User: What surface of the target does the binder cover?

Expert: The target is a PRC-barrel domain-containing protein from Gimesia, possibly just one domain of it, and the surface in question is a patch of helices and loops mostly near its C-terminus. Every structure and outcome here is computed, not measured.

User: The target sequence is: MNRPTATAELEERVASRNGDPHLRSVEEITGYKIQCMEESLGHVEDMIVDTESWSLRYLVIDTRNWLPGKKVIIAFDWITHFTWDDRKAHVDLTKSQVENAPEYDPRLPVNRAYEAQLYDFYGRPTYW

The starting antibody Fv is: VH: EVQLVESGGGLVQPGGSLRLSCAASGYDVSEHSSHWVRQAPGKGLEWVGYNALYMNSANYNEKFKGRFTISSDKSKNTAYLQMNSLRAEDTAVYYCSRKNRFGVLAYWGQGTLVTVSS VL: DIQMTQSPSSLSASVGDRVTITCRASQAIYSRLAWYQQKPGKAPKLLIYSASSLQTGVPSRFSGSGSGTDFTLTISSLQPEDFATYYCQEYFSISLTFGQGTKVEIK

This is the structural model for those sequences.
């Protein structure tokens, strides 16, 4: 049967009822620090869903404490693991990669042209 | 389908300059970073750097910073390697290369030889 | 920059032998490692990407393994056409780095 695309509200309600430790709400993950190879930087500000596959595609990272005036996105697939105790999302990226990544403008659509640039820059396998 | 053809190599004196070209076909150079890799005679492969038109930027192996410039021209679908203040140690075959969809350098030209000699 | 160290620098083997070449990164690069074959006068040819994924058209006798810092290229049954120099290359950082190469000679 069709299950609606997981939304922050739906996932949160399922987790809080009889939650399995591996299930977390999207709201809980908002605010997590991003742990790069060298250091933590920025925090999860938002998430981008692929409405064709109904999967989480990107995390939007607020970098104001480190890269003032720049927002970046990181593919959800590039997260290696979460550490819930210290509220971190771990990625196998370097500080230099994030500093030089294509800037994300939240006022513009995330289209295939932008995605191609992002994946070319990070040298990561495309999902498409 | 994707093809890369380097040109512009030749003999140049120390201190001279040379511009290499990488004519691309089968794709648009504005959509992919253009990489240069060199190989001195009898030696290994050495990454020089890339240009990414989509970011209007380039990145270089620190060894070449200040002497080499990588650029691209969308209207000619061509990438360039400008080499200045050439030294004998810059004698090498220069390849251009492009990443595939998995992010690895998979498309290569045949290379062009640069010889820096008095 | 990440440093890539290959071992051995050269080797000789007979047709049919199993050949193993190793590559070590100076820091974790996860699985962002490629292997290339290069024959004299030719451009490098991609064999393996993502440490263990076989490039289309590459014979199945080639395989890659490892993650993190230690990686291995294996040729399960060496053929005469496998005479070449082999390079590992990390593509984790912005500045890409090749190993120094391993020359494989056929007896």
């Amino acid at each position: 049967m069709n299950r609606p695309t997981a939304t922050a509200e739906l996932e949160e309600r399922v987790a809080s009822r009889n939650g399995d430790p591996h299930l977390r709400s999207v709201e809980e993950i908002t605010g997590y620090k991003i742990q790069c190879m060298e250091e933590s930087l920025g925090h999860v500000e938002d998430m981008i869903v692929d409405t064709e596959s109904w999967s989480l595609r990107y995390l939007v990272i607020d970098t104001r404490n480190w890269l003032p005036g720049k927002k970046v996105i990181i593919a959800f697939d590039w997260i290696t693991h979460f550490t819930w105790d210290d509220r971190k999302a771990h990625v196998d990226l370097t500080k230099s990669q994030v500093e030089n990544a294509p800037e994300y403008d939240p006022r513009l659509p995330v289209n295939r042209a932008y995605e191609a640039q992002l994946y070319d820059f990070y040298g990561r396998p495309t999902y498409w | 389908e994707v093809q890369l053809v380097e040109s512009g190599g030749g003999l140049v004196q120390p201190g001279g300059s040379l511009r290499l070209s990488c004519a691309a076909s089968g794709y648009d150079v504005s959509e992919h970073s253009s990489h240069w890799v060199r190989q001195a005679p009898g030696k290994g492969l050495e990454w020089v750097g890339y240009n990414a038109l989509y970011m209007n930027s380039a990145n270089y192996n620190e060894k070449f910073k200040g002497r080499f410039t990588i650029s691209s021209d969308k209207s000619k679908n061509t990438a360039y390697l400008q080499m200045n203040s050439l030294r004998a140690e810059d004698t090498a075959v220069y390849y251009c290369s492009r990443k595939n969809r998995f992010g690895v350098l998979a498309y290569w030209g045949q290379g062009t030889l640069v010889t820096v000699s008095s | 920059d990440i440093q890539m160290t290959q071992s051995p620098s050269s080797l000789s083997a007979s047709v049919g032998d199993r050949v193993t070449i190793t590559c070590r990164a100076s820091q974790a690069i996860y699985s962002r490692l490629a292997w290339y074959q290069q024959k004299p006068g030719k451009a490098p040819k991609l064999l393996i990407y993502s440490a263990s994924s076989l490039q289309t058209g590459v014979p199945s006798r080639f395989s890659g393994s490892g993650s993190g810092t230690d990686f291995t290229l294996t040729i399960s049954s060496l053929q005469p056409e496998d005479f070449a120099t082999y390079y590992c290359q990390e593509y984790f950082s912005i500045s890409l780095t090749f190993g120094q190469g391993t020359k494989v000679e056929i007896k």

H: and L: mark its heavy and light chains, each numbered sequentially, and unprefixed residues are the target's. The best design so far is the reference. What would you expect from H:R101H/L:Y30I, in CDR-H3 and CDR-L1?

Expert: The start has no reliable pose, so neither old residue has identifiable contacts. Expect weaker binding, likely. The variant cannot be placed reliably either, which leaves the loss unexplained.

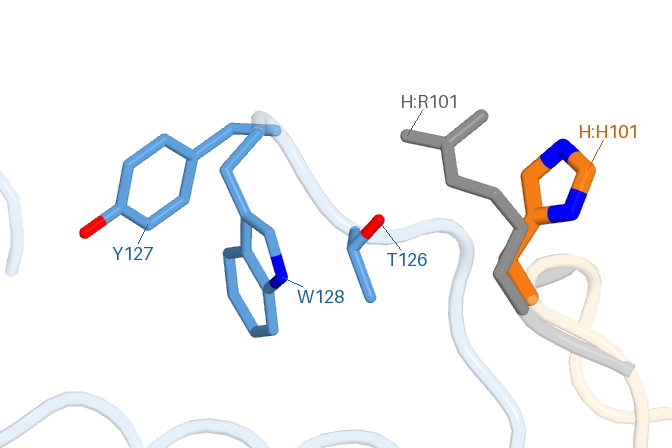
H:R101H near Thr126, Tyr127 and Trp128, with the old side chain gray, the new one orange and the target's residues blue. Only one of the repeated predictions is pictured each time, with dashes for its possible hydrogen bonds; some don't hold up in repeat predictions, and the text doesn't count them.

User: Again from the start, is H:R101W/L:I94Y, which adds aromatics to CDR-H3 and CDR-L3, a weaker or stronger partner?

Expert: Weaker, the prediction suggests. The pose remains uncertain, so no contact can be blamed.

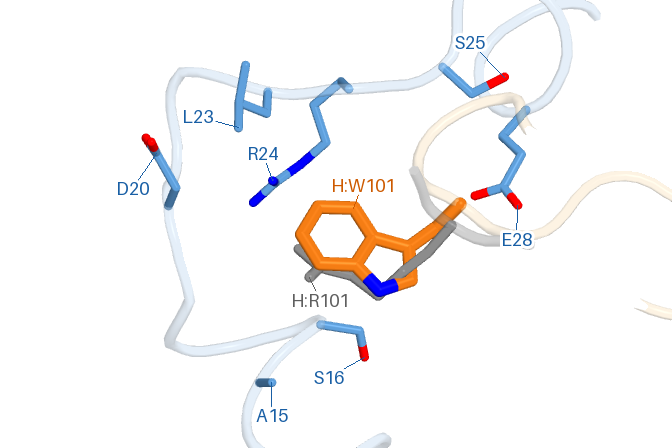
H:R101W near Asp20, Leu23 and Arg24, with the old binder laid onto the new pose.

User: Is H:R101K/H:F102V/L:Y30K predicted to strengthen or weaken binding?

Expert: Predicted to weaken it. Lysine keeps the positive charge of H:Arg101, but there is still no dependable pose to interpret. The start remains the reference.

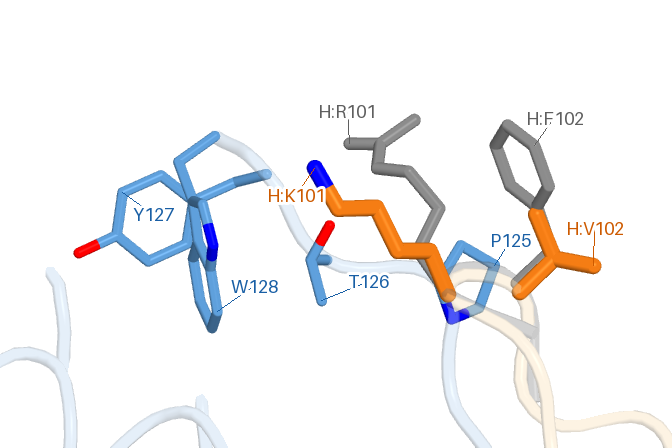
H:R101K/H:F102V near Pro125, Thr126 and Trp128.

User: H:S33G/H:A52L/H:F102H alters all three heavy-chain CDRs. Is it expected to keep, gain or lose binding?

Expert: Likely to gain a great deal, and it becomes the reference. A well-defined pose emerges: the H:Gly33 backbone hydrogen-bonds to Asp120, H:Leu52 packs against Gln117 and Asp120, and H:His102 grazes Gly123, Arg124 and Pro125. Glycine may let the helix come close while leucine fills the space beside it, though no single swap can take the credit.

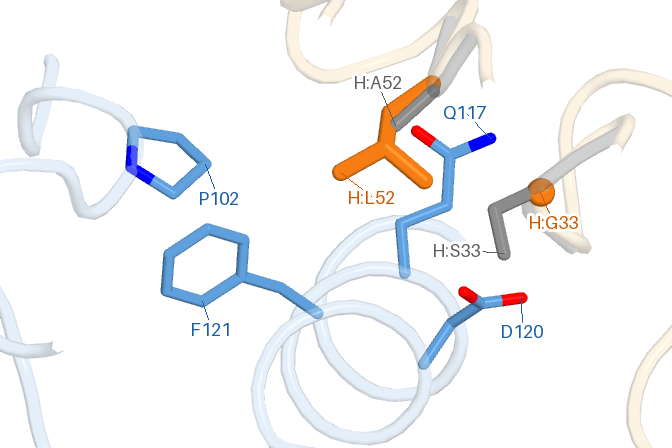
H:A52L/H:S33G near Gln117, Asp120 and Phe121, with the old binder laid onto the new pose.

User: H:Val29 in CDR-H1 brushes Gln117, while L:Ile94 rests against Gln97, Asn100 and Phe121. Does H:V29T/L:I94R reduce the binder's hold?

Expert: Yes, the predicted hold is greatly reduced. H:Thr29 still brushes Gln117, but L:Arg94 keeps only Asn100. Although H:Leu52 picks up Phe121, a long, charged arginine is probably a poor substitute for isoleucine beside that ring.

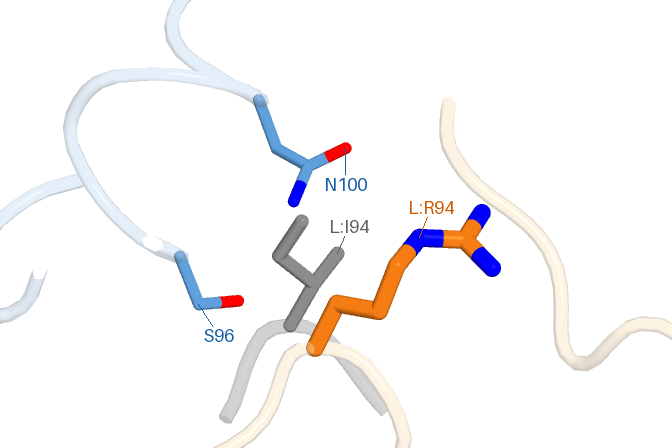
L:I94R near Ser96 and Asn100, with the old binder laid onto the new pose.

User: H:His32 in CDR-H1 skims Gln117 and Asp120. H:Tyr54 in CDR-H2 lies against Ala113 and Tyr114, and hydrogen-bonds to Asn111, the Pro109 backbone and, through its own backbone, Gln117. What would you expect from H:H32Y/H:Y54F?

Expert: Expect weaker binding, likely. H:Tyr32 packs against Ala116. H:Phe54 keeps the packing and the Gln117 bond, but without a hydroxyl it loses the bonds to Pro109 and Asn111, a plausible source of the cost.

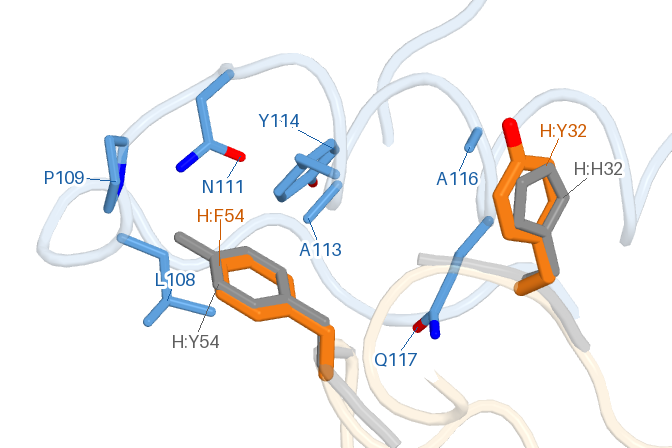
H:Y54F/H:H32Y near Pro109, Asn111, Ala113 and Ala116.

User: H:Gly103 in CDR-H3 just reaches Gly123 and Arg124, and L:Arg32 in CDR-L1 presses against Arg124 despite their like charges. Is H:G103Q/L:R32E a weaker or stronger partner?

Expert: Weaker, according to the prediction. H:Gln103 packs against Tyr119, Gly123 and Arg124 and bonds to the Arg124 backbone, while H:Arg101 gains a backbone partner in Thr126. L:Glu32 only grazes Gly123, so the reversed charge yields no salt bridge. The added contacts do not explain the loss; perhaps CDR-H3 needs glycine's flexibility.

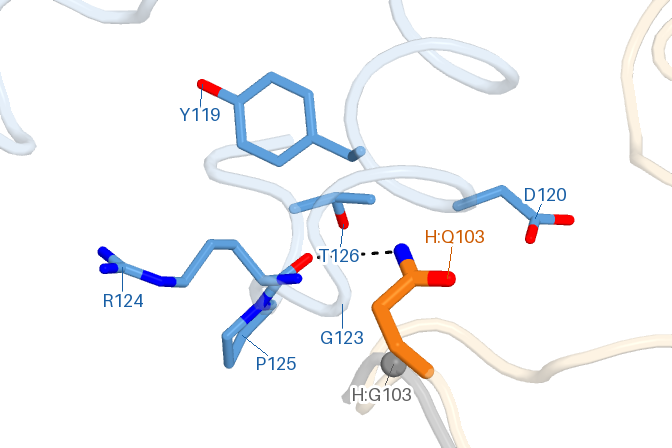
H:G103Q near Tyr119, Gly123 and Arg124.

User: H:Leu52 sits against Gln117 and Asp120, and H:His102 lightly touches Gly123, Arg124 and Pro125. Is H:L52K/H:H102I predicted to strengthen or weaken binding?

Expert: Predicted to weaken it sharply, and the pose becomes uncertain again. Lysine might seem to suit Asp120, but burying a charge in leucine's place could be costly. Either swap may be responsible.

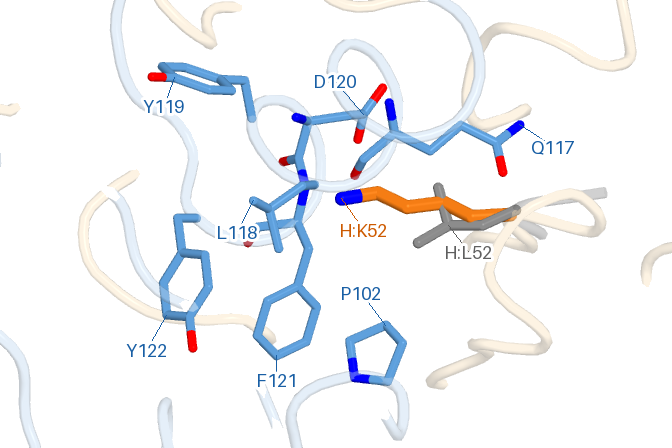
H:L52K near Gln117, Asp120 and Phe121, with the variant laid onto the earlier design's pose.

User: L:Tyr30 contacts Met37. L:Phe92 in CDR-L3 packs against Met37 and Thr94, and its backbone bonds to Gln97. Is L:Y30T/L:F92L expected to keep, gain or lose binding?

Expert: Likely to gain binding, and both swaps enter the reference. L:Leu92 preserves the phenylalanine's contacts, and L:Thr30 touches Asp92 as well as Met37. Smaller side chains may fit around Met37 more comfortably than two rings.

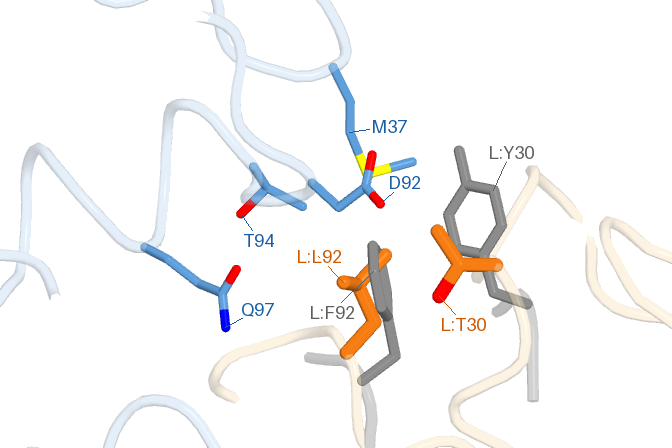
L:F92L/L:Y30T near Met37, Asp92, Thr94 and Gln97.

User: H:His32 still skims Gln117 and Asp120. H:Lys99 in CDR-H3 lies against Asp120 and bonds to its backbone, and L:Tyr91 in CDR-L3 brushes Tyr122 and Gly123. Does H:H32Y/H:K99Y/L:Y91R reduce the hold?

Expert: No, the predicted hold is about the same, so the reference stays. Both new tyrosines pack against Ala116, and H:Tyr99 also bonds to its backbone and touches Asp120. L:Arg91 forms a salt bridge with Asp120, perhaps standing in for the lysine's charge. Elsewhere, new bonds to Gln117 come alongside the loss of the H:Gly33 bond and L:Thr30 packing.

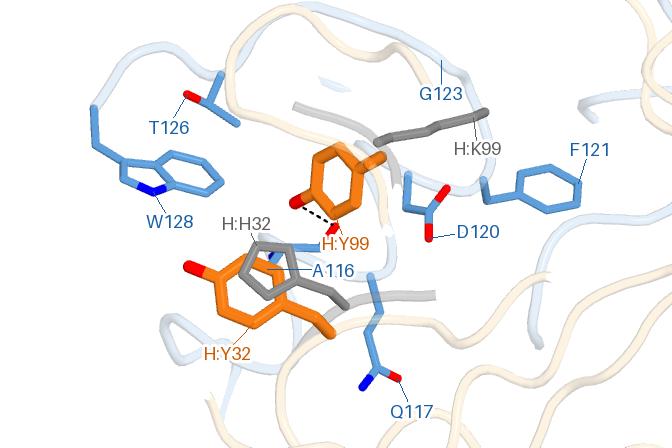
H:K99Y/H:H32Y near Ala116, Gln117 and Asp120.

User: The H:Gly33 backbone bonds to Asp120, and the H:Arg101 backbone pairs with that of Thr126. What would you expect from H:G33Y/H:R101A?

Expert: Expect much weaker binding, likely. The binder adopts a different pose, with H:Tyr33 grazing Phe76, Ile79 and Thr80, and H:Ala101 grazing Met37. There is probably no room for a ring beside Asp120, though losing the arginine may contribute.

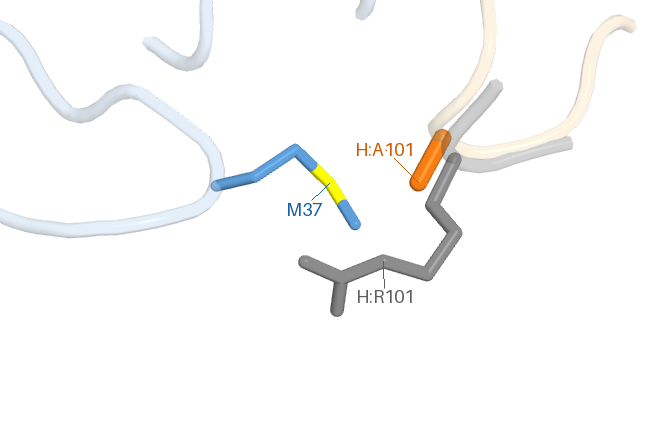
H:R101A near Met37, with the old binder laid onto the new pose.

User: In CDR-H2, H:Leu53 only brushes Gln117. H:Met55 packs against Pro102, Tyr114, Gln117 and Leu118, with a backbone bond to Gln117. Is H:L53P/H:M55L a weaker or stronger partner?

Expert: Stronger, the prediction suggests, and this design becomes the reference. H:Pro53 settles against Gln117, and H:Leu55 keeps the methionine's contacts except Leu118. H:Tyr54 gains Leu108 packing and regains its Pro109 bond, while the H:Glu31 backbone bonds to Gln117, although H:Gly33 loses its Asp120 bond. Proline may stiffen the loop in a shape that suits the helix.

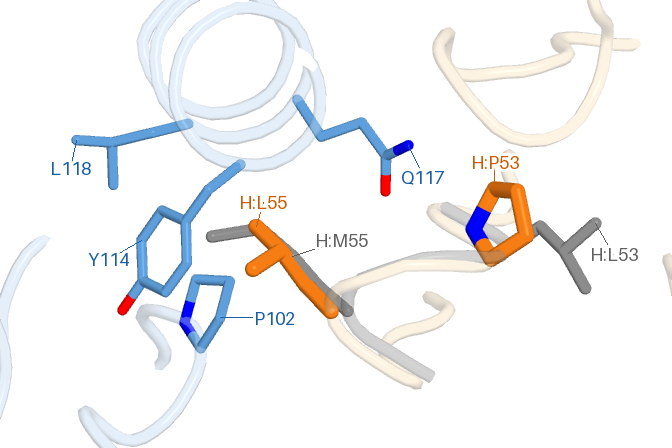
H:M55L/H:L53P near Pro102, Tyr114, Gln117 and Leu118.

User: Besides that Gln117 bond, H:Glu31 in CDR-H1 packs against Ala113. H:Gly33 now just skims Gln117 and Asp120. Is H:E31D/H:G33T predicted to strengthen or weaken binding?

Expert: Predicted to weaken it greatly. H:Thr33 packs against Asp120 and bonds to it through backbone and side chain, but H:His35 and H:Leu52 lose Asp120, and H:Pro53 loses Gln117. The shorter H:Asp31 barely reaches the helix. Threonine may crowd out its neighbors, which would fit the result with tyrosine there.

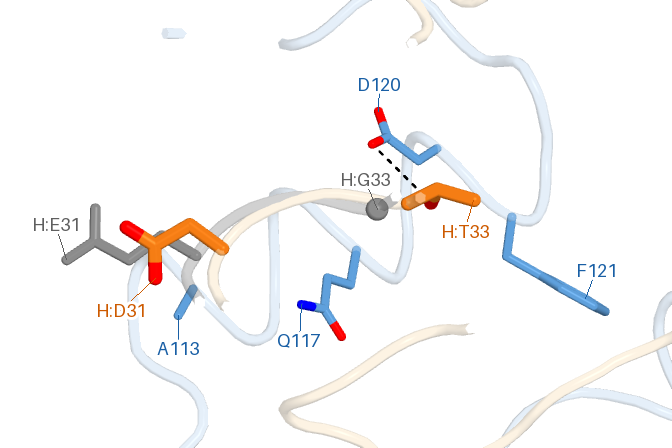
H:E31D/H:G33T near Ala113, Gln117 and Asp120.

User: H:Leu52 rests against Gln117 and Asp120, and L:Tyr91 now packs against Gly123. Is H:L52T/L:Y91F expected to keep, gain or lose binding?

Expert: Likely to lose binding. L:Phe91 retains Gly123, but H:Thr52 reaches only Gln117, and H:Pro53 loses its packing there. H:Gly33 recovers its Asp120 bond, yet threonine seems too small and polar to fill leucine's space.

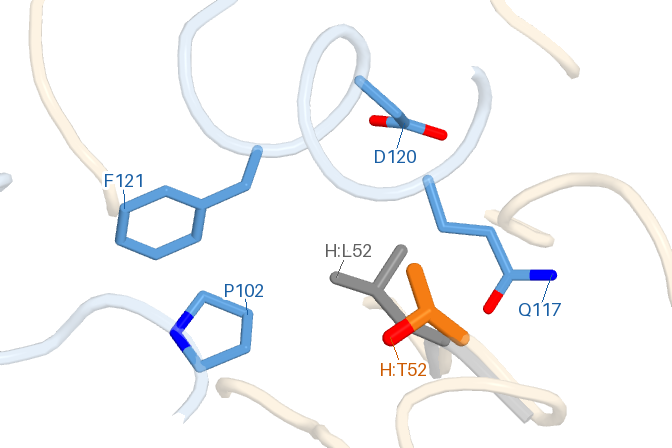
H:L52T near Gln117, Asp120 and Phe121.

User: L:Arg32 still presses against the like-charged Arg124, and L:Tyr91 against Gly123. Does L:R32Q/L:Y91Q reduce the hold?

Expert: No, the predicted hold is essentially unaffected, and the reference stays. L:Gln32 grazes Asp92, Tyr122 and Arg124, while L:Gln91 grazes Tyr122 and Gly123. Relief of repulsion may offset lost packing, or both positions may matter little.

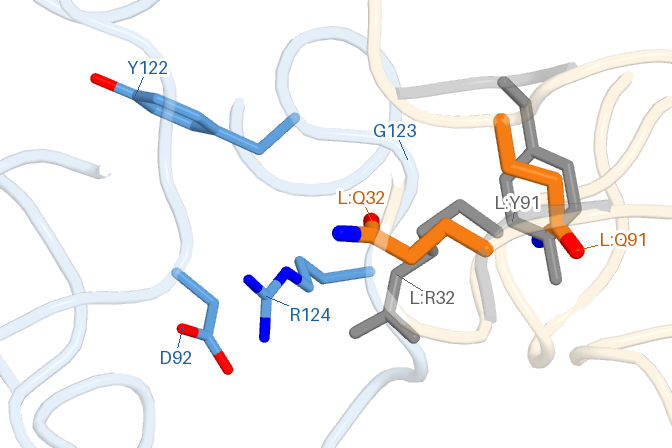
L:R32Q/L:Y91Q near Asp92, Tyr122, Gly123 and Arg124.

User: Which design is best overall?

Expert: The one carrying H:S33G/H:A52L/H:L53P/H:M55L/H:F102H/L:Y30T/L:F92L. It has a well-defined modelled interface and is predicted to bind far better than the start.

Its sequence is: VH: EVQLVESGGGLVQPGGSLRLSCAASGYDVSEHGSHWVRQAPGKGLEWVGYNLPYLNSANYNEKFKGRFTISSDKSKNTAYLQMNSLRAEDTAVYYCSRKNRHGVLAYWGQGTLVTVSS VL: DIQMTQSPSSLSASVGDRVTITCRASQAITSRLAWYQQKPGKAPKLLIYSASSLQTGVPSRFSGSGSGTDFTLTISSLQPEDFATYYCQEYLSISLTFGQGTKVEIK

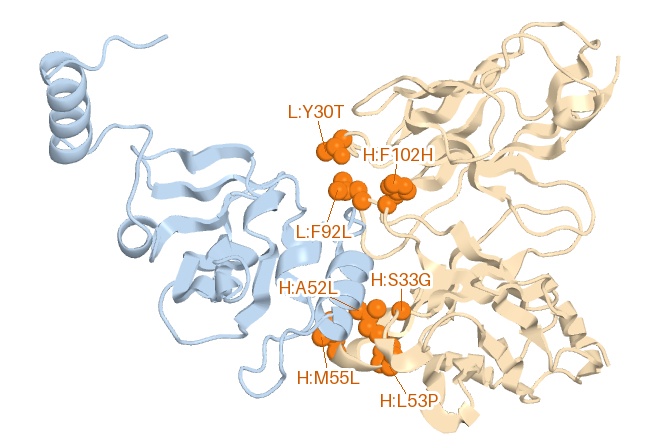
The whole final complex, with the target pale blue, the binder pale orange and side chains that differ from the start as orange spheres.

User: What does this target want from a binder?

Expert: The predictions favor a close fit along the helix bearing Gln117 and Asp120, though every swap comes with others, so individual preferences are inferred. Gln117 takes backbone hydrogen bonds from H:Ser30, H:Glu31, H:Tyr54 and H:Leu55, while Asp120 pairs with H:His35 and forms a salt bridge with H:Lys99.

Around that core, they favor tiny H:Gly33, nonpolar H:Leu52, H:Pro53 and H:Leu55, and H:Tyr54 with its hydroxyl reaching Pro109 and Asn111. In the light chain, they favor modestly sized L:Thr30 and L:Leu92 near Met37, and hydrophobic L:Ile94 against Phe121. L:Arg32 and L:Tyr91 appear more tolerant of change.

They argue against bulk at H:Gly33, and against polar or charged replacements for H:Leu52 or L:Ile94. Every design replacing H:Arg101 also fares worse, for unclear reasons. Extra hydrogen bonds at one position are no guarantee of a predicted gain, especially when its neighbors lose their contacts.